# Fitting a helical minibinder to a DUF551 protein

How does a helix grip a surface that is both greasy and polar? Our target, a DUF551 domain-containing protein from Chromobacterium haemolyticum, sets aromatic and aliphatic side chains beside charges and hydroxyls. A binder has to cover the first kind without stranding the second. Every structure we discuss is a model, so each effect on binding is a prediction.

Here is the target: MSDIRDIFEEKMRERWPHTTHNGYQGFNIMALSGTYADGHLQSAWDGFQAALSVINDKWQTMESAPKHTVLIDGMHRYGPSILLSVGPNVYRGRWWEAHSITGKIQSNFLRDGSIACFPIAWMPLPESHKEKTE

And here is our 88-residue starting binder: HERERRAYYRRSMRGLDRRANALERELARRIRAGEVRTEAQRIRQSEGVLHYEVVLWILIDAAQELGDARSVRYYQRRYGAARSRFLQ

The predicted pose of the binder on its target:
Amino acid sequence: MSDIRDIFEEKMRERWPHTTHNGYQGFNIMALSGTYADGHLQSAWDGFQAALSVINDKWQTMESAPKHTVLIDGMHRYGPSILLSVGPNVYRGRWWEAHSITGKIQSNFLRDGSIACFPIAWMPLPESHKEKTE
Amino acid sequence: HERERRAYYRRSMRGLDRRANALERELARRIRAGEVRTEAQRIRQSEGVLHYEVVLWILIDAAQELGDARSVRYYQRRYGAARSRFLQ
Repeated sequence: MSDIRDIFEEKMRERWPHTTHNGYQGFNIMALSGTYADGHLQSAWDGFQAALSVINDKWQTMESAPKHTVLIDGMHRYGPSILLSVGPNVYRGRWWEAHSITGKIQSNFLRDGSIACFPIAWMPLPESHKEKTE
Repeated sequence: HERERRAYYRRSMRGLDRRANALERELARRIRAGEVRTEAQRIRQSEGVLHYEVVLWILIDAAQELGDARSVRYYQRRYGAARSRFLQ
């Protein structure tokens, strides 16, 4: 099982392979402080953890999840696209309702377009990451 | 009055049947054309299958209100097969 430090170090090896003479040796931790010996790497680690803390604070309970329809197709409606926490996984999904001509209603949160799920939390989609043109 | 309500349901069912058949043809066309490969294409297909299932569900519901057991079985069969036919 990978922990968050393992994930960070894997990404740093991919992103900045030239920052160490030996990738896994360049991730040495100072025994007394518990910080990376490389100060630039420590600053990157601190920023990574701060970003994760911000992301984790954005998860909301399902009571506040948006269920108001955004699109109308005469027979079914969707809420806005959001992130859904379902067990150990995160999915993009949205609320969906279908209304019959006799007044019956089906509704659920859907992931992957049409798969019903029972999320425990939600958050707004992050801003799209566009290829940097600047 | 009851006769008028039943006529409305029957008229609605004819329109919904045409819509279901058009959706079915498009879902099948996408598969034959190889247009269900990328993640975006697969999501679009998934949403189309849901739309098709909703139309069939409404048809089943209306047929039940009319006591039309033959139509109920017909649309239930199509409803139950939709995902295996069009979603992989």

The binder's second helix lies across the target's strands and loops, with its first and third helices contributing at the edges. Each variant is built on the running best and compared with it.

## V54I/E65Y

If we make V54I/E65Y, the binder is predicted to bind much worse. Its V54 rests on target W96 and A98, and E65 on T102, both from helix 2. Larger side chains may crowd either spot, but the variant has no reliable pose to tell us which.

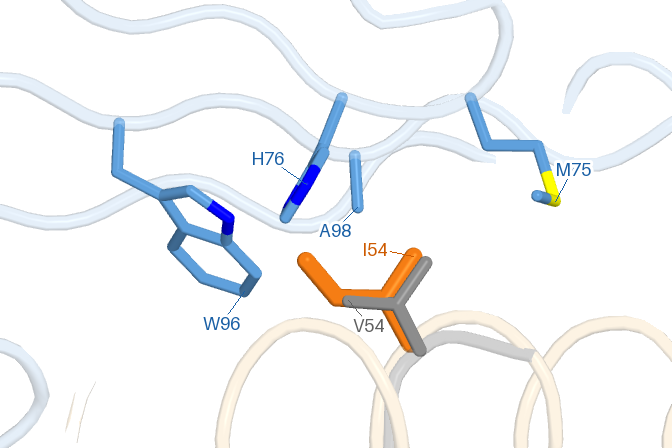
V54I overlaid on the earlier pose near target W96 and A98, with the old side chain gray, the new orange and the target blue. Dashes in these pictures mark polar contacts in a single prediction; some don't hold up in repeat predictions, and the text doesn't count them.

## V55A/V72A

After V55A/V72A, predicted affinity is far lower, and the docking is uncertain. Binder V55 covers target M75, while V72 in helix 3 has no lasting target contact. Trimming them could cost interface packing, support within the binder, or both.

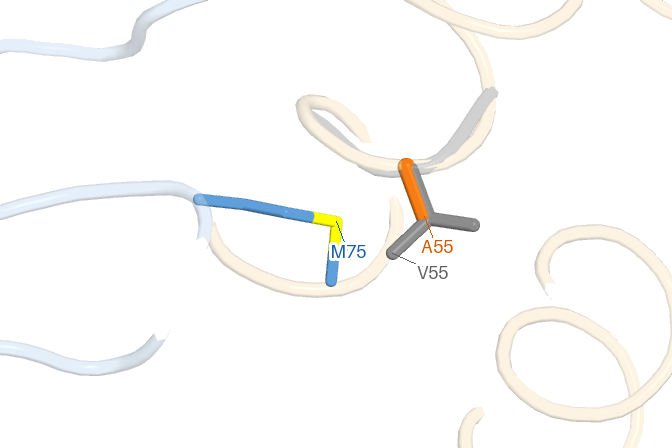
V55A overlaid on the earlier pose beside target M75.

## R19I/R83Q

If R19I/R83Q is tested, we expect it far behind the running best. Binder R19, in helix 1, pairs with target D73 and touches M75; R83, in helix 3, hydrogen-bonds to target S114. Both positive charges go, and with no dependable pose we cannot separate their effects.

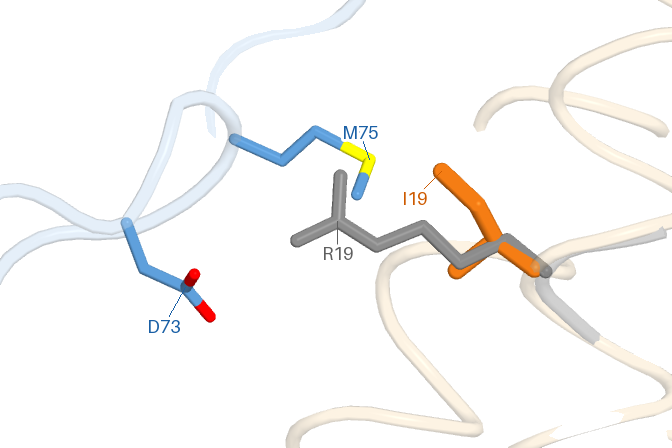
R19I overlaid on the earlier pose near target D73 and M75.

## H51Q/R83E

Following H51Q/R83E, computed affinity decreases sharply, with no trustworthy complex. Binder H51 hydrogen-bonds to target D73 and lies against H76. Glutamine lacks its ring, and glutamate cannot donate R83's hydrogen bonds, so either substitution might be responsible.

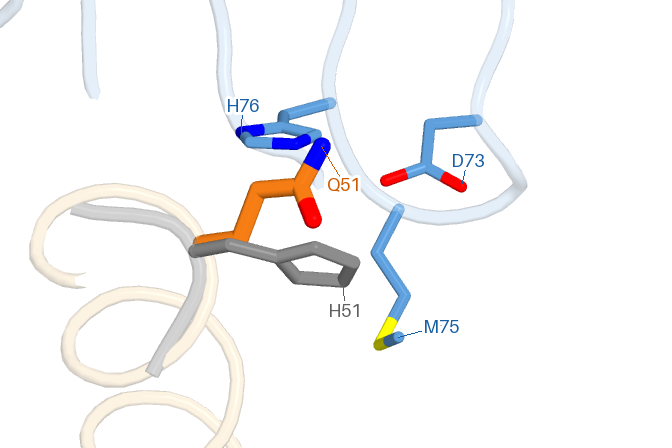
H51Q overlaid on the earlier pose near target D73, M75 and H76.

## A62V/Y79F

With A62V/Y79F, the modelled hold loosens greatly and the placement becomes uncertain. Binder A62, in helix 2, just grazes target I101, and Y79, in helix 3, makes no regular target contact. Those contacts do not explain the loss.

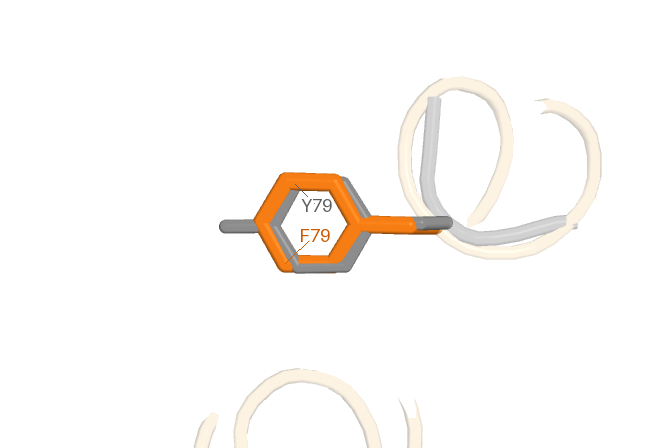
Y79F overlaid on the earlier pose, with no target residue close enough to draw.

## Y79K

If we make Y79K, the binder is predicted to bind better, and this becomes the running best. Lysine stays clear of the target, as tyrosine did. Elsewhere, binder R19 loses its salt bridge to D73, and S46 its hydrogen bonds to the backbone of target D112 and S114. The benefit is presumably indirect, since the contacts cannot account for it.

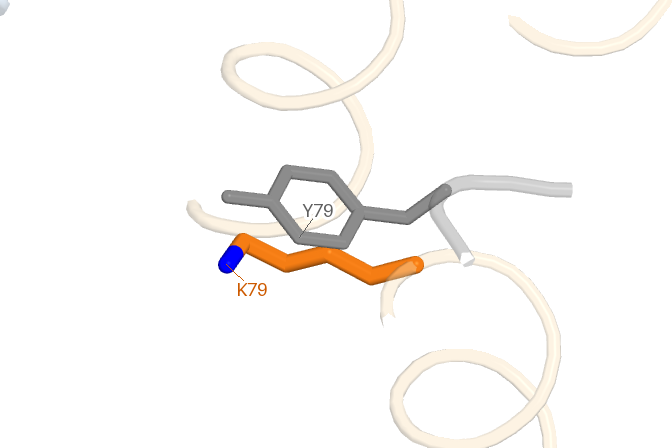
Y79K, with no target residue close enough to draw.

## M13L/R83E

After M13L/R83E, predicted affinity is much lower. In this running best, neither binder position holds the target steadily, and neither replacement does; H51 even gains a hydrogen bond to target Y78. Every variant replacing R83 has fared badly, but each includes a second substitution, so the cause stays open.

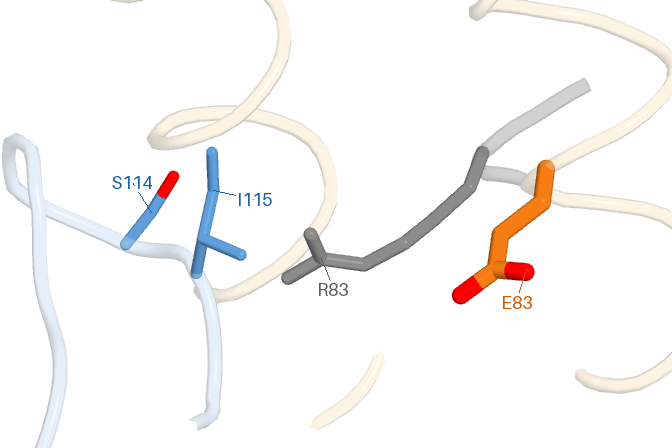
R83E near target S114 and I115.

## I58L

If I58L is tested, it should fall far behind the running best. In helix 2, isoleucine reaches target M75, S100 and I101; leucine keeps only the first two. Binder L50 also leaves target S114. Regaining the R19 salt bridge and the S46 hydrogen bond to D112 does not compensate. These side chains are isomers, so we infer that the branch position matters.

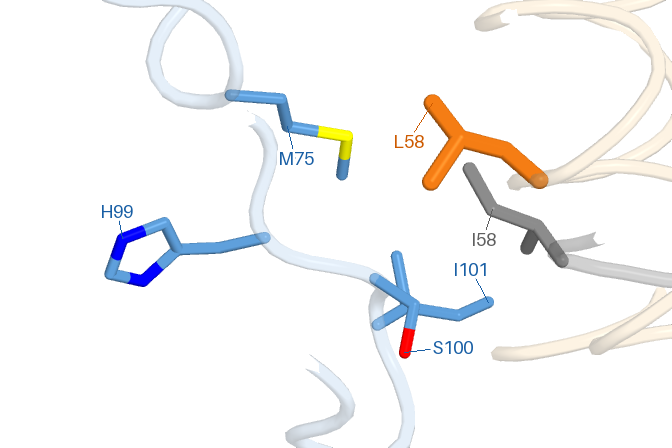
I58L among target M75, H99, S100 and I101.

## A28E/Q45H

Following A28E/Q45H, computed affinity is roughly maintained, and we keep the running best. Neither binder position, in helices 1 and 2 respectively, engages the target before or after. The R19 salt bridge and S46's bonds to the target backbone return, so restoring polar contacts need not bring a predicted gain.

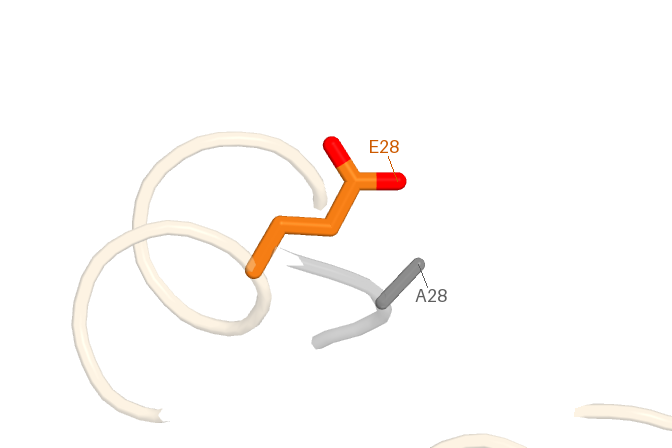
A28E, with no target residue close enough to draw.

## R44E/A62V

With R44E/A62V, the modelled hold tightens, and we carry both forward. Binder position 44 stays off the target, but V62 now sits against target I101, a natural hydrophobic pairing. Meanwhile binder I58 gives up I101, and H51 gains a hydrogen bond to target Y78. The valine is a plausible contributor, though the charge reversal may matter too. Its earlier failure came with Y79F, so the surrounding sequence seems to count.

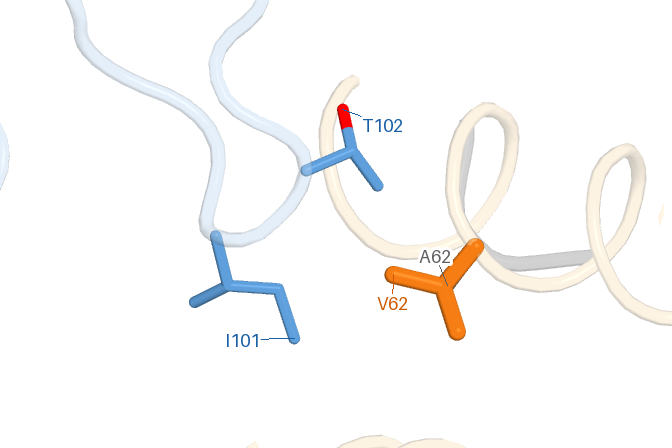
A62V beside target I101 and T102.

## S12A/I43L

If we make S12A/I43L, the binder is predicted to bind better, and both join the running best. Binder position 12, in helix 1, only brushes target I101 either way. In helix 2, L43 settles against target D112, which isoleucine hardly reached, and L50 adds contacts with target H76 and L110. Closer seating may explain the gain, although both new residues also favor helices.

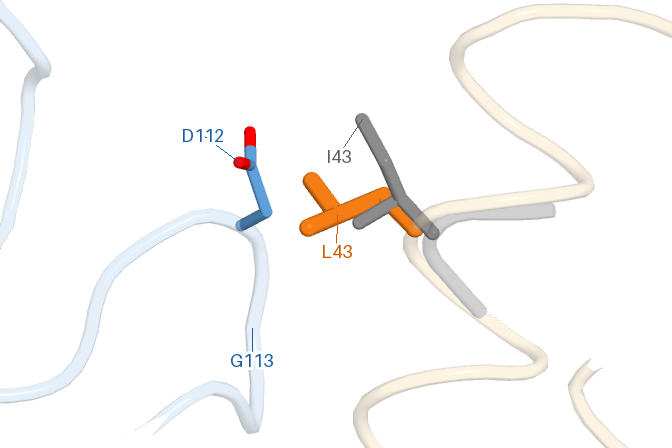
I43L beside target D112 and G113.

## Y8F/D61H

After Y8F/D61H, predicted affinity is far lower, with no convincing pose. Binder Y8 merely skims target I101, whereas D61 hydrogen-bonds to target S100 and T102 and forms a salt bridge with K104. Histidine lacks the negative charge, making it the likelier culprit, though we have not tested it alone.

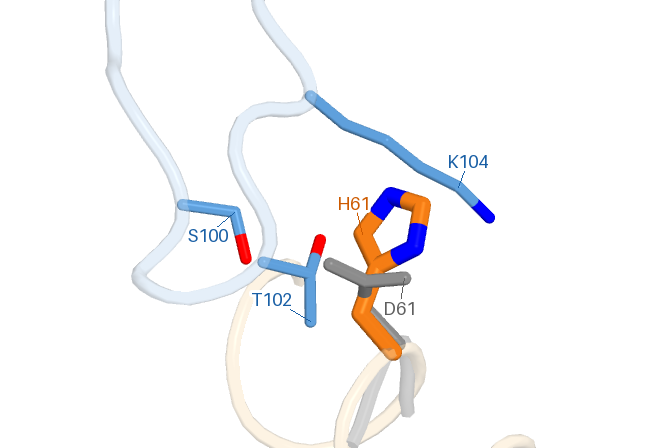
D61H overlaid on the earlier pose near target S100, T102 and K104.

## R19A/I58L

If R19A/I58L is tested, we expect it far behind the running best, and its docking is unresolved. Binder R19 now scarcely meets target M75, while I58 lies on M75 and S100. Leucine has already fared badly alone, which points toward shape at 58 without clearing R19A.

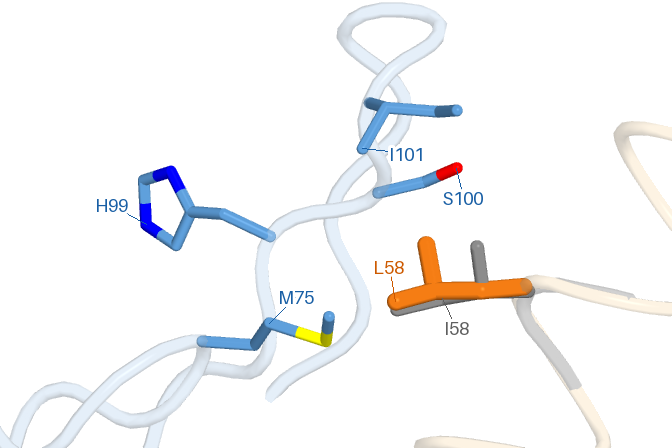
I58L overlaid on the earlier pose among target M75, S100 and I101.

## S46F/L87K

Following S46F/L87K, computed affinity decreases steeply, and no firm pose emerges. Binder S46 hydrogen-bonds to target S114 and the D112 backbone; L87, in the tail, only grazes S114. Phenylalanine removes the hydroxyl and adds bulk, a likely mismatch, though the lysine may contribute.

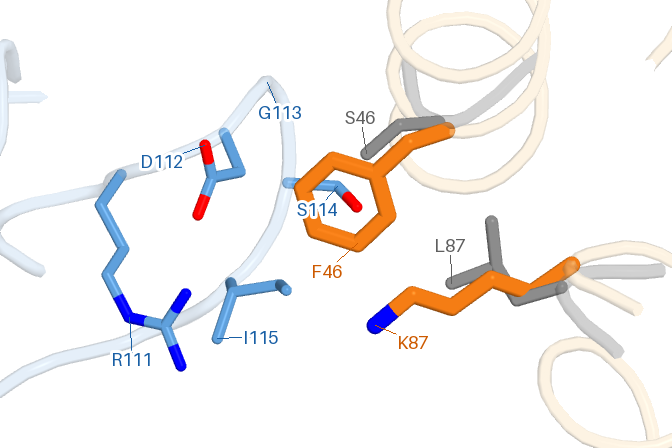
S46F/L87K overlaid on the earlier pose near target D112, G113 and S114.

## E65D

With E65D, the modelled hold loosens greatly. The binder's glutamate lightly touches target T102, and the shorter aspartate has no lasting contact. That seems too little to explain the drop; aspartate's weaker preference for helices may play a part.

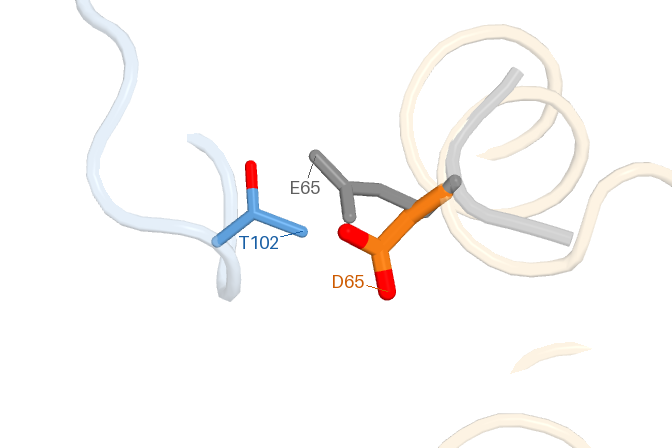
E65D near target T102.

## Y9F/L43V

If we make Y9F/L43V, the binder is predicted to bind much worse. Its Y9, in helix 1, covers target I101 and T102, and L43 meets D112. Losing the hydroxyl or shortening the leucine could each matter, and there is no credible pose to decide between them.

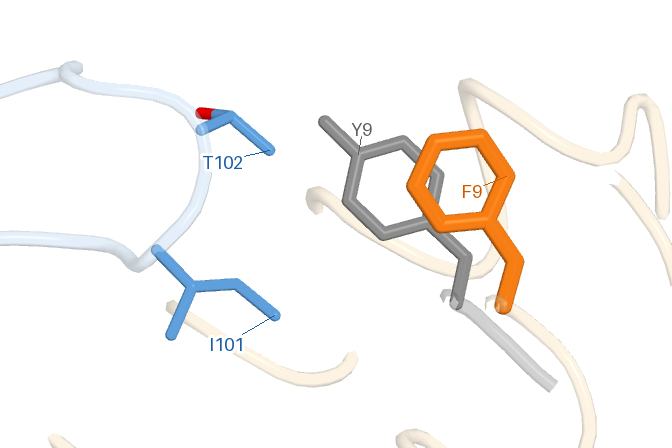
Y9F overlaid on the earlier pose beside target I101 and T102.

## E65V/L87Y

After E65V/L87Y, predicted affinity is far lower, and the placement is doubtful. Binder E65 and L87 make only glancing contact with target T102 and S114, respectively, which explains little. Tyrosine, aspartate and valine at 65 all favor helices less than glutamate does, but only aspartate is tested alone.

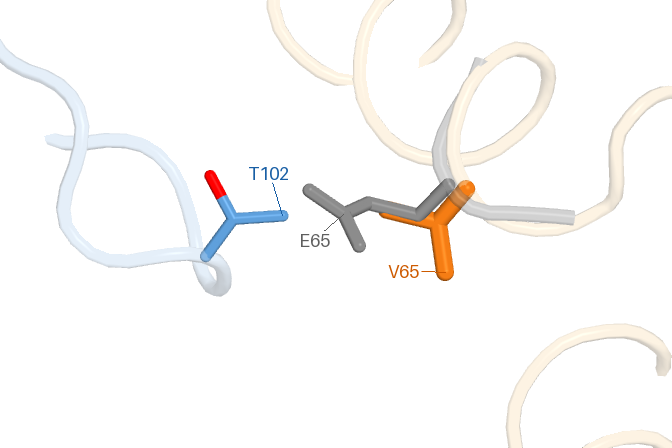
E65V overlaid on the earlier pose near target T102.

## What this target wants

Our overall best carries S12A/I43L/R44E/A62V/Y79K. It has a confidently modelled interface and is predicted to bind far better than the start.

Its sequence is: HERERRAYYRRAMRGLDRRANALERELARRIRAGEVRTEAQRLEQSEGVLHYEVVLWILIDVAQELGDARSVRYYQRRKGAARSRFLQ

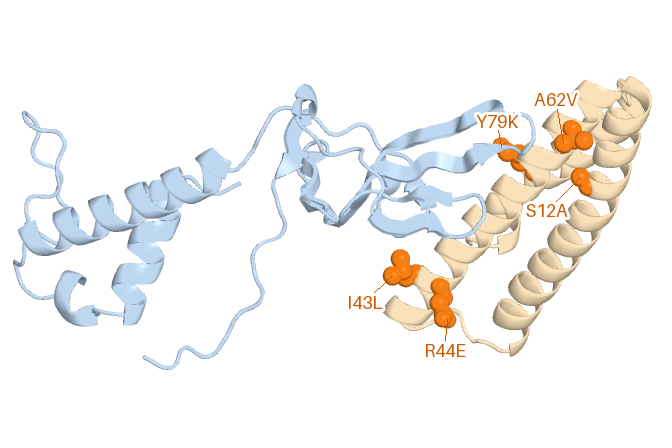
The final complex, with the target pale blue, the binder pale orange and side chains that differ from the start as orange spheres.

The predictions favor a well-fitted hydrophobic face on helix 2. Binder L50 and V54 cover target H76 and W96, with H51 also against H76. The large ring of binder W57, which we never vary, spans target A98, S100 and K104 to Q106. Position 58 prefers isoleucine to leucine against target M75 and S100. Toward the edges, binder L43 meets target D112, while V62 and Y9 meet I101.

They also favor a polar anchor at each end: a small hydroxyl at binder 46 for target D112 and S114, backed by R83 at S114, and a carboxylate at binder 61 for target S100, T102 and K104. Binder K79 and E65 are preferred despite having little or no target contact.

The models argue against I58L and E65D most directly. Paired substitutions also caution against bulk at binder 46, shrinking the hydrophobic side chains, or removing the charges at 61 and 83. At this site, even a conservative substitution can carry a large predicted cost.